Tuning an antibody Fv against the HicA toxin

The target is the HicA toxin from Pseudomonadota: MPDFEKLLKKLDDLTTSANTSCNEFTNLLIALGFQIENCGSAGHKIARHPAVSLIEYPNYNCGHNKGEAVKRPYIKKLYKFVKQHEEVIKEYLQ

The starting Fv has a heavy chain (HC) and a light chain (LC), each numbered sequentially: VH: EVQLVQSGAEVKKPGESLKISCKGSGYTFDYFSIGWVRQMPGKGLEWMGIIALWDLKTRYSPSFQGQVTISADKSITTAYLQWSSLKASDTAMYYCARNNYKKDIYIAHWGQGTLVTVSS VL: DIVMTQTPLSSPVTLGQPASISCRSSQSLVFGGKYTYLYWLQQRPGQPPRLLIYEVSKRASGVPDRFSGSGAGTDFTLKISRVEAEDVGVYYCMQDLHQPITFGGGTKVEIK

Predicted complex (target, then binder):
Amino acid sequence: MPDFEKLLKKLDDLTTSANTSCNEFTNLLIALGFQIENCGSAGHKIARHPAVSLIEYPNYNCGHNKGEAVKRPYIKKLYKFVKQHEEVIKEYLQ
Amino acid sequence: EVQLVQSGAEVKKPGESLKISCKGSGYTFDYFSIGWVRQMPGKGLEWMGIIALWDLKTRYSPSFQGQVTISADKSITTAYLQWSSLKASDTAMYYCARNNYKKDIYIAHWGQGTLVTVSS
Amino acid sequence: DIVMTQTPLSSPVTLGQPASISCRSSQSLVFGGKYTYLYWLQQRPGQPPRLLIYEVSKRASGVPDRFSGSGAGTDFTLKISRVEAEDVGVYYCMQDLHQPITFGGGTKVEIK
Repeated sequence: MPDFEKLLKKLDDLTTSANTSCNEFTNLLIALGFQIENCGSAGHKIARHPAVSLIEYPNYNCGHNKGEAVKRPYIKKLYKFVKQHEEVIKEYLQ
Repeated sequence: EVQLVQSGAEVKKPGESLKISCKGSGYTFDYFSIGWVRQMPGKGLEWMGIIALWDLKTRYSPSFQGQVTISADKSITTAYLQWSSLKASDTAMYYCARNNYKKDIYIAHWGQGTLVTVSS
Repeated sequence: DIVMTQTPLSSPVTLGQPASISCRSSQSLVFGGKYTYLYWLQQRPGQPPRLLIYEVSKRASGVPDRFSGSGAGTDFTLKISRVEAEDVGVYYCMQDLHQPITFGGGTKVEIK
């Protein structure tokens, strides 16, 4: 597994990428320890992190069209979440 | 070590306001949520609501929505449970609780409880 | 709201004998096809609740191996293989997958 610093850097790079695929973003979240489930409308996903107590899970949307890029605001939201909780996420992965 | 220390027991009359506290120590307060649980005398546990300390957003059980206010002050690492007008039916033990996973091991911490007695 | 139904309400047990507690949830507690968010708590007389079991069957730190959990989906069981005097108290199942967090009604374990 890549170390936490490499995963965080990759996530940061994606915040400015125009063409991040659903699989690429979801796989990066899984590598960071998130558990992912589909919910609600097409393309909508919930990301639960076991190390972080939540009142609601962070979410994102991969769109409803095959091949649609993940919109950058979702990537930025998850980046902010990971940064906010980086010490506990890092500890969880070690 | 992680500790959640709650304010002391309260004896109040119906109609009075009350704010009880839960002070966290031994961890980075902003990374976690604090939940509140009610236990009426001789009864089971009831989840009241939760506050996320990083953004101060709250979520209430439907049974408690509009009945209590959950808040926090990050500068003193303290969460609060508050009533604007107490009822006799608010007599109960109140717990705060925090949890997370550490290295795939679930960790839970509970405060010692605050007994609130509301009587005429 | 997810309803958590515990049976029995009371379990008087001879010291050294087993106890078994059932919990049923009104909806599946499985997330992502493989994670199950079912917990067991112990509350000794006069004390706050304490975590015993998480993820159906994993013992929390410091919990003796006489405590075991099992189950899947919506049906779960806590077993105490040999009840000791310190095991007296009320046991609750809990779920935190679906908001709001909900508890079972509790099962009182006592020595007869």

All structures and binding outcomes here are computed predictions, not assay results.

Q: Is it true that HC Y31H+S33G+R59N+K103Q would leave binding unaffected? HC Y31 rests on target E87 and V88, HC R59 on target I55, which HC S33 grazes, and HC K103 on target Q94.

A: No, predicted binding drops, and the starting design remains the baseline. No reliable pose emerges, but the smaller side chains may cover the target less well.

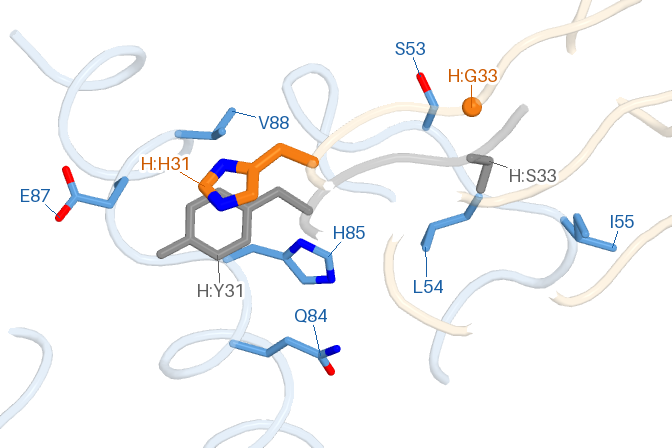
HC Y31H+S33G, with old side chains gray and new ones orange, near target I55, E87 and V88 in blue. These views use one predicted model apiece and draw its polar contacts as dashes; a bond that most other predictions lack is treated as absent in the text.

Q: Following HC A52L+Y101V+D104G+Y106A, how does binding compare with the baseline? HC A52 touches target I55. In CDR-H3, Y101 lies against target P50 and Y92, while HC D104 and Y106 make no lasting contact.

A: The mutant is predicted to bind better and becomes the baseline. HC L52 keeps target I55, HC V101 meets E91 and Y92 on a target helix, and HC A106 reaches target L54. A less bulky CDR-H3 may settle closer.

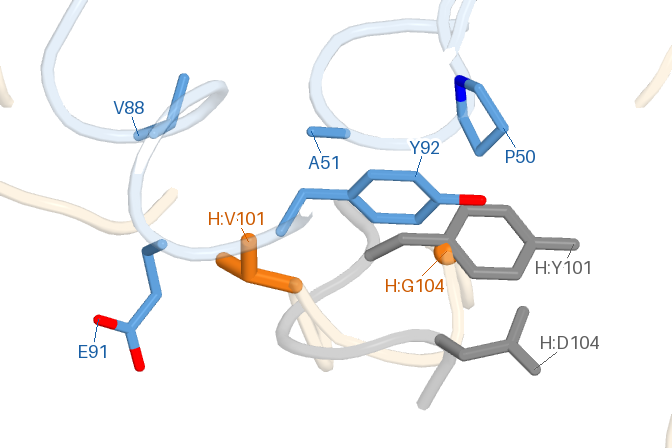
HC Y101V+D104G beside target P50, E91 and Y92.

Q: Could HC W54Y+K102Y with LC G32N+Q99N cost the binder some grip? HC W54 touches target V52 and V88 and hydrogen-bonds to H85. LC Q99 bonds to the target backbone at S53 and L54, and the other two touch only lightly.

A: Yes, the predicted grip loosens greatly. With no dependable pose, losing the broad tryptophan ring is only one possible cause.

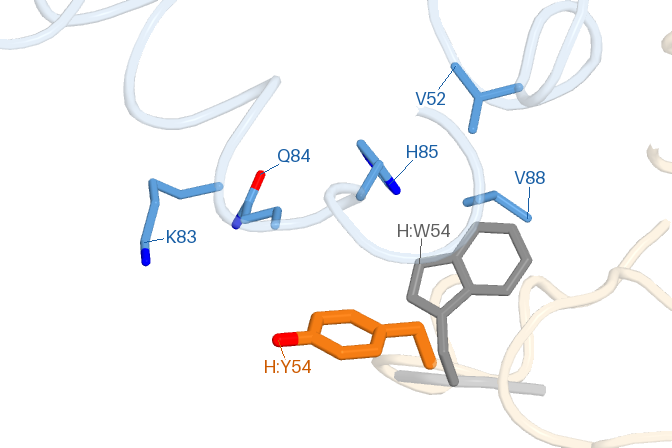
HC W54Y near target V52, H85 and V88.

Q: How does HC W54Y with LC G32D bind compared with the baseline? The CDR-H2 tryptophan sits against target H85, and the CDR-L1 glycine skims target I36 and E37.

A: It is predicted to bind far more weakly, and its placement is uncertain. Tyrosine may fill the tryptophan's space poorly, and aspartate could repel target E37.

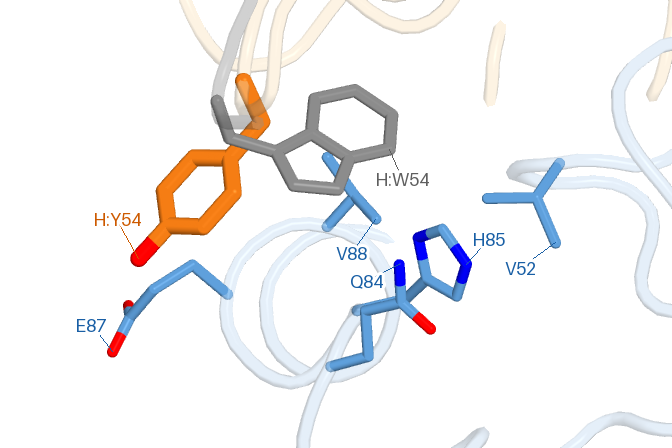
HC W54Y among target V52, Q84 and H85.

Q: Would HC W54Y with LC F31R leave binding unaffected? Besides that same tryptophan, this replaces a CDR-L1 ring lying across target strand residues Q35, I36, E37, I46 and R48.

A: No, computed binding drops sharply, with no trustworthy pose. Arginine would remove a flat nonpolar face and put positive charge near target R48, though HC W54Y may share the blame.

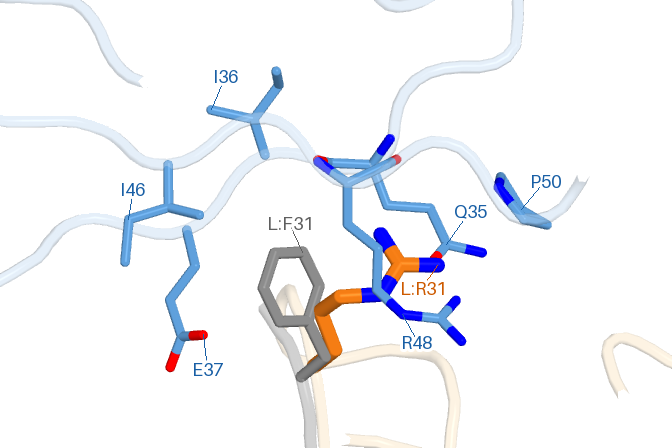
LC F31R, laid onto the baseline pose, by target Q35, I46 and R48.

Q: Following HC Y31W+L52R+W54N+G104Y, how does the binder compare? In order, the old residues touch target E87; I55; V52, H85 and V88; and, faintly, P50 and Y92.

A: It is predicted to bind comparably, so the baseline stays. HC R52 forms a salt bridge with target E56, HC N54 hydrogen-bonds to target Q84 and H85, and both new aromatics add packing, while contacts with target L54 are lost. Gains may offset losses, and in this company HC W54 is replaceable.

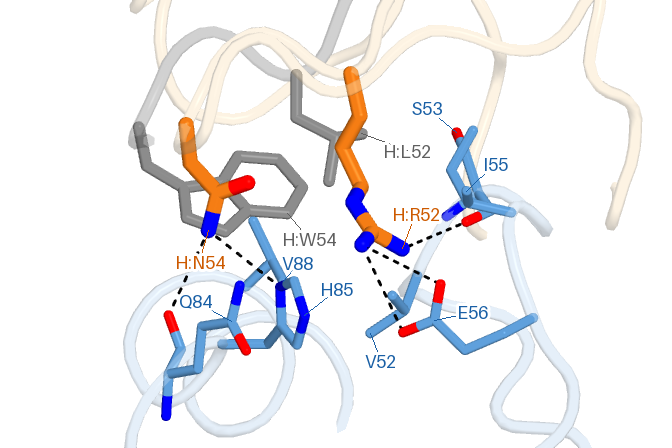
HC L52R+W54N with target S53, E56, Q84 and H85.

Q: Could HC K103A with LC Q99F loosen the grip? The lysine now has no steady partner, while the CDR-L3 glutamine hydrogen-bonds to the backbone of target S53 and L54.

A: No, the predicted grip tightens, and this becomes the baseline. Neither new residue holds a contact, so the gain has no direct explanation. Elsewhere, HC F32 meets target V88, HC V101 reaches target A51, and LC D96 gains a backbone hydrogen bond with target R48, suggesting a shift in seating.

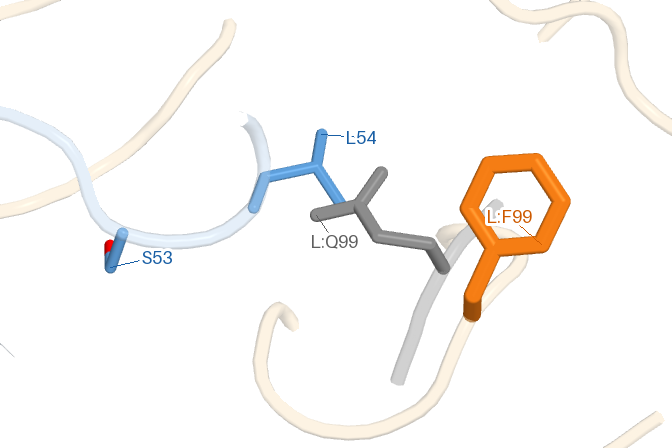
LC Q99F beside target S53 and L54.

Q: Describe how HC S33T+V101Y with LC Y37Q+D96Y binds relative to the baseline. HC S33 has no steady contact, and HC V101 nestles among target A51, V88, E91 and Y92. Both LC residues hydrogen-bond to target R48, and LC Y37 also to target Q35.

A: It binds far more weakly in the prediction, without a settled pose. Crowding at HC 101 and a disturbed hold on target R48 are both plausible.

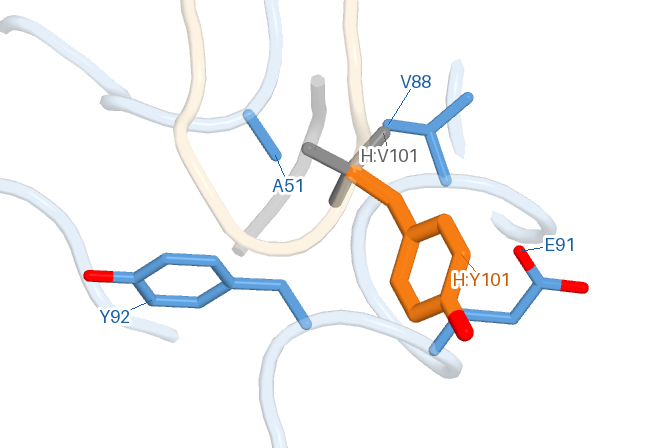
HC V101Y among target A51, V88, E91 and Y92.

Q: Is it true that HC F32V+N99D+V101L with LC Y37H would make no difference? HC F32 and V101 share target V88, HC N99 brushes target A51, and LC Y37 links target Q35 and R48.

A: No, predicted binding falls steeply. The geometry is unresolved, but the shorter residues at HC 32 and LC 37 may fail to reach their partners.

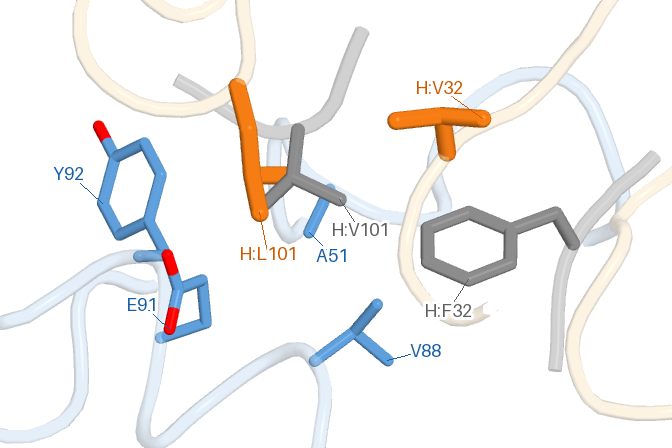
HC V101L+F32V near target A51, V88 and Y92.

Q: Following HC D30T+R59W+N100S with LC H98Q, how does binding compare? None of these loop residues steadily touches the target in the baseline.

A: The mutant is predicted to bind better and is carried forward as the baseline. Among the new residues, only HC W59 in CDR-H2 makes contact, lying against target I55 and E56. Covering that nonpolar isoleucine probably helps, although the other mutations may contribute.

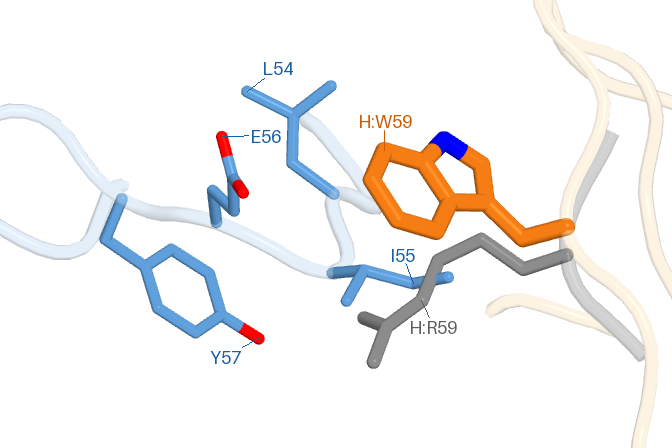
HC R59W next to target I55 and E56.

Q: Could HC V101L with LC Y37T cost some grip? The valine contacts target A51, V88, E91 and Y92, and the tyrosine hydrogen-bonds to target Q35 and R48.

A: Yes, the modelled grip loosens greatly. Leucine loses target Y92, while threonine makes neither hydrogen bond and only grazes target R48. LC L97 also loses its backbone bond with that arginine, although LC D96 gains a salt bridge to it. Threonine seems too short, and leucine may be the wrong shape.

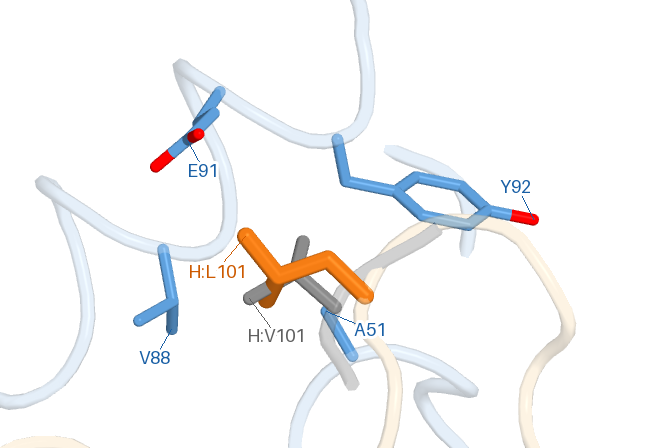
HC V101L with target A51, V88, E91 and Y92.

Q: How does HC Y31S+W59R+K102Y with LC F31P bind relative to the baseline? HC Y31 touches target E87, HC W59 covers target I55 and E56, HC K102 bonds to the backbone of target Y92 and Q94, and LC F31 spans the target strands.

A: It is expected to bind far more weakly. No clear pose results, but removing these aromatic rings probably strips packing from separate patches at once.

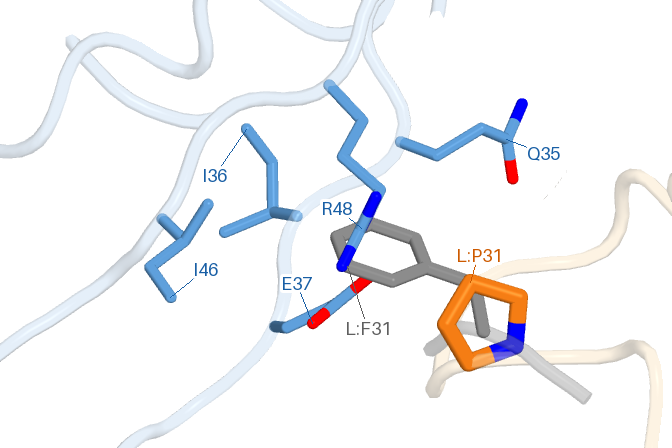
LC F31P by target Q35, E37, I46 and R48.

Q: Would HC N99D+V101Y with LC G32S+F99Q leave binding as it is? HC N99 skims target A51 and S53, HC V101 sits against the target helix, LC G32 skims target I36 and E37, and LC F99 now touches target I55.

A: No, predicted binding drops a long way. Hydrogen bonds form to target S53, E91, I36 and E37, but HC 101 loses target V88 and Y92, LC 99 loses target I55, and LC F31 loses target I46. The polar gains apparently cannot repay the lost nonpolar packing.

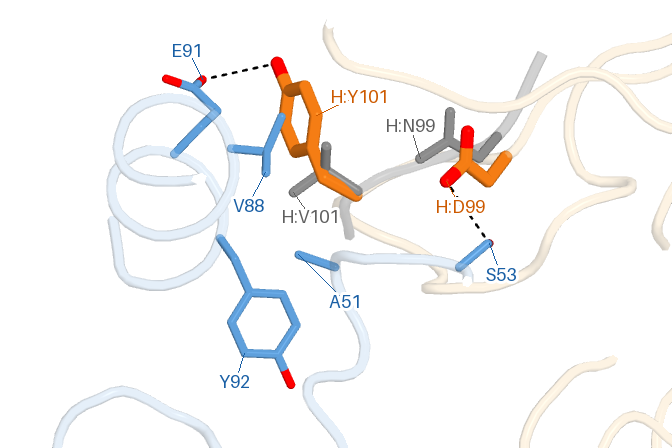
HC V101Y+N99D near target A51, S53 and E91.

Q: Following HC F32W with LC F31N+G32R+Y37E, how does the binder fare? HC F32 leans on target V88, and the LC residues face the target strands around Q35, E37 and R48.

A: It is predicted to bind far worse and cannot be placed reliably. Replacing these CDR-L1 rings with polar side chains likely leaves the strands poorly covered.

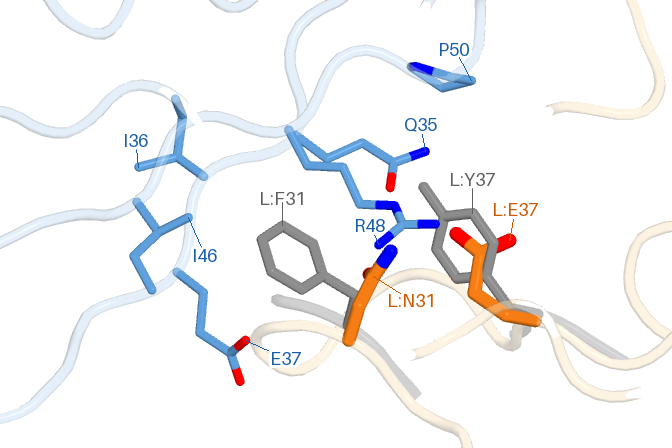
LC F31N+Y37E, laid onto the baseline pose, near target Q35, I46 and R48.

Q: Could HC G104D+I105T with LC F31E+Y37P weaken the hold? The HC residues lightly touch target P50 and S53, respectively, and both LC rings contact target Q35 and R48.

A: Yes, the predicted hold is much weaker, with no credible pose. Glutamate might attract target R48, but presumably neither it nor proline can substitute for an aromatic face.

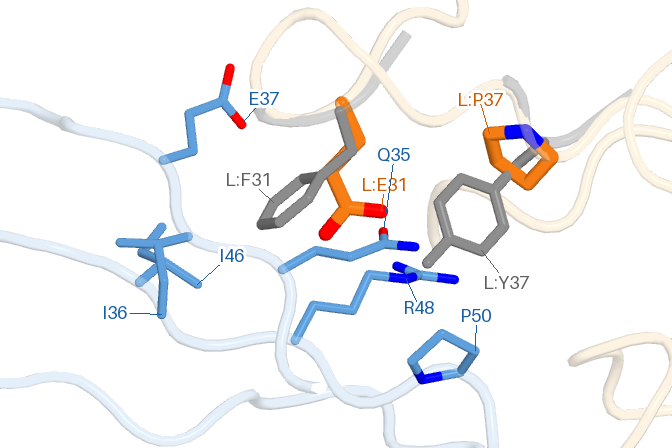
LC F31E+Y37P, overlaid on the baseline pose, beside target Q35, E37 and R48.

Q: Describe how HC W54M+V101D+K102Y with LC Y37D binds compared with the baseline. HC W54 touches target V52, L54, Q84 and H85, HC V101 and K102 share target Y92, and LC Y37 holds target Q35 and R48.

A: Computed binding is far weaker, and the arrangement is uncertain. Among several possible causes, aspartate at HC 101 would bring negative charge into a largely nonpolar site beside target E91.

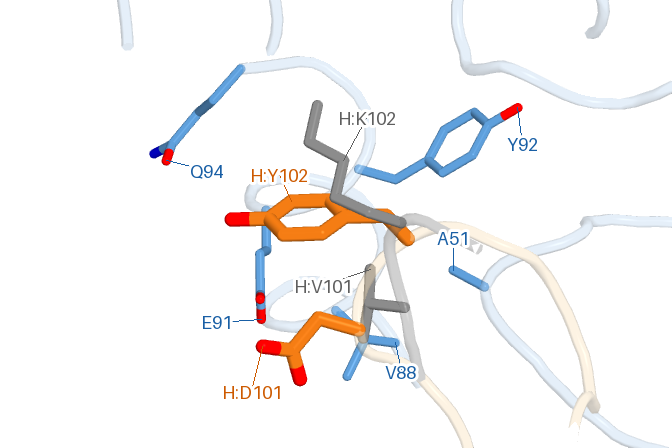
HC V101D+K102Y, laid onto the baseline pose, by target E91, Y92 and Q94.

Q: Is it true that HC K102W with LC Y35N would leave binding unaffected? The lysine hydrogen-bonds to the backbone of target Y92 and Q94, and the tyrosine rests on target Q35.

A: No, predicted binding falls sharply, leaving no firm pose. Tryptophan probably cannot mimic lysine's flexible, charged reach toward the end of the target chain, and asparagine offers less packing surface.

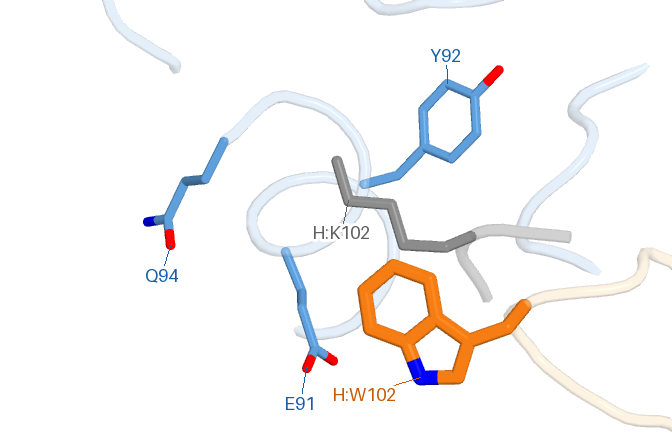
HC K102W near target E91, Y92 and Q94.

Q: Following HC W54Y+V101Y, how does binding compare? The tryptophan lies against target V52, L54, Q84 and H85, and the valine against target A51, V88, E91 and Y92.

A: It is predicted to be far worse, so the baseline stands. No dependable pose shows why, but tyrosine may be too small for one site and too bulky for the other.

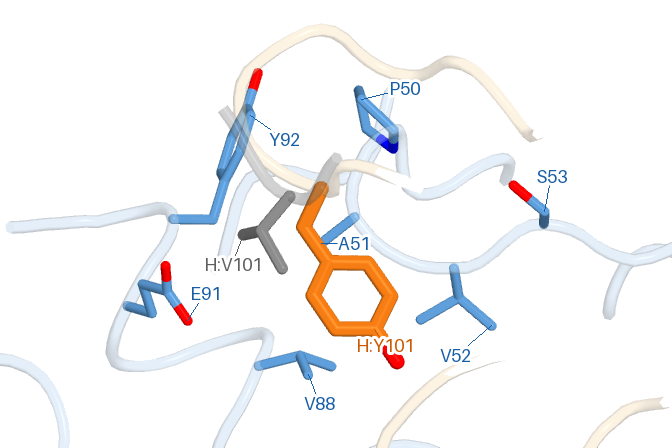
HC V101Y, overlaid on the baseline pose, among target A51, V88, E91 and Y92.

The best design carries HC D30T+A52L+R59W+N100S+Y101V+K103A+D104G+Y106A and LC H98Q+Q99F. Its interface is modelled with confidence, and it is predicted to bind far better than the start.

Its sequence is: VH: EVQLVQSGAEVKKPGESLKISCKGSGYTFTYFSIGWVRQMPGKGLEWMGIILLWDLKTWYSPSFQGQVTISADKSITTAYLQWSSLKASDTAMYYCARNSVKAGIAIAHWGQGTLVTVSS VL: DIVMTQTPLSSPVTLGQPASISCRSSQSLVFGGKYTYLYWLQQRPGQPPRLLIYEVSKRASGVPDRFSGSGAGTDFTLKISRVEAEDVGVYYCMQDLQFPITFGGGTKVEIK

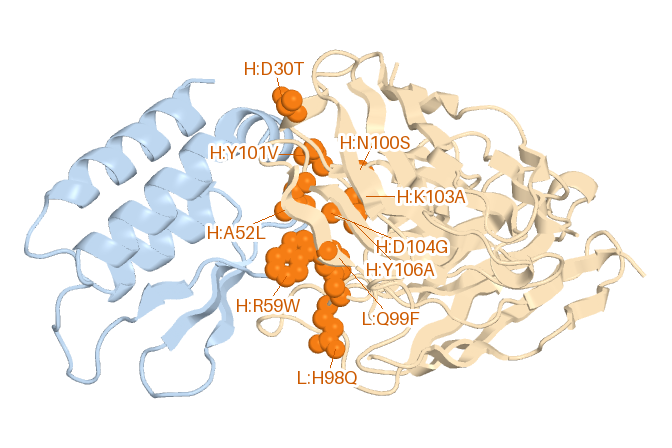
The whole final complex, with the target pale blue, the binder pale orange and side chains that differ from the start as orange spheres.

What does HicA want from a binder? Every mutant combines several mutations, so preferences at single positions are inferences. On the target's helix, the predictions favor a compact valine at HC 101 against target V88, E91 and Y92, aromatics at HC 31 and 32, and a lysine at HC 102 reaching the target backbone. Along the target loop from V52 to E56, they favor nonpolar cover from HC L52, W54 and W59 and LC F99. On the strands, they favor the rings of LC F31, Y35 and Y37, with target R48 held by LC Y37 and by backbone hydrogen bonds from LC D96 and L97.

The predictions disfavor mutants that replace LC F31 or Y37, enlarge or charge HC V101, put an aromatic at HC 102, or carry HC W54Y, although asparagine is tolerated at HC 54 alongside other new contacts. Overall, they favor keeping close nonpolar packing over trading it for extra hydrogen bonds.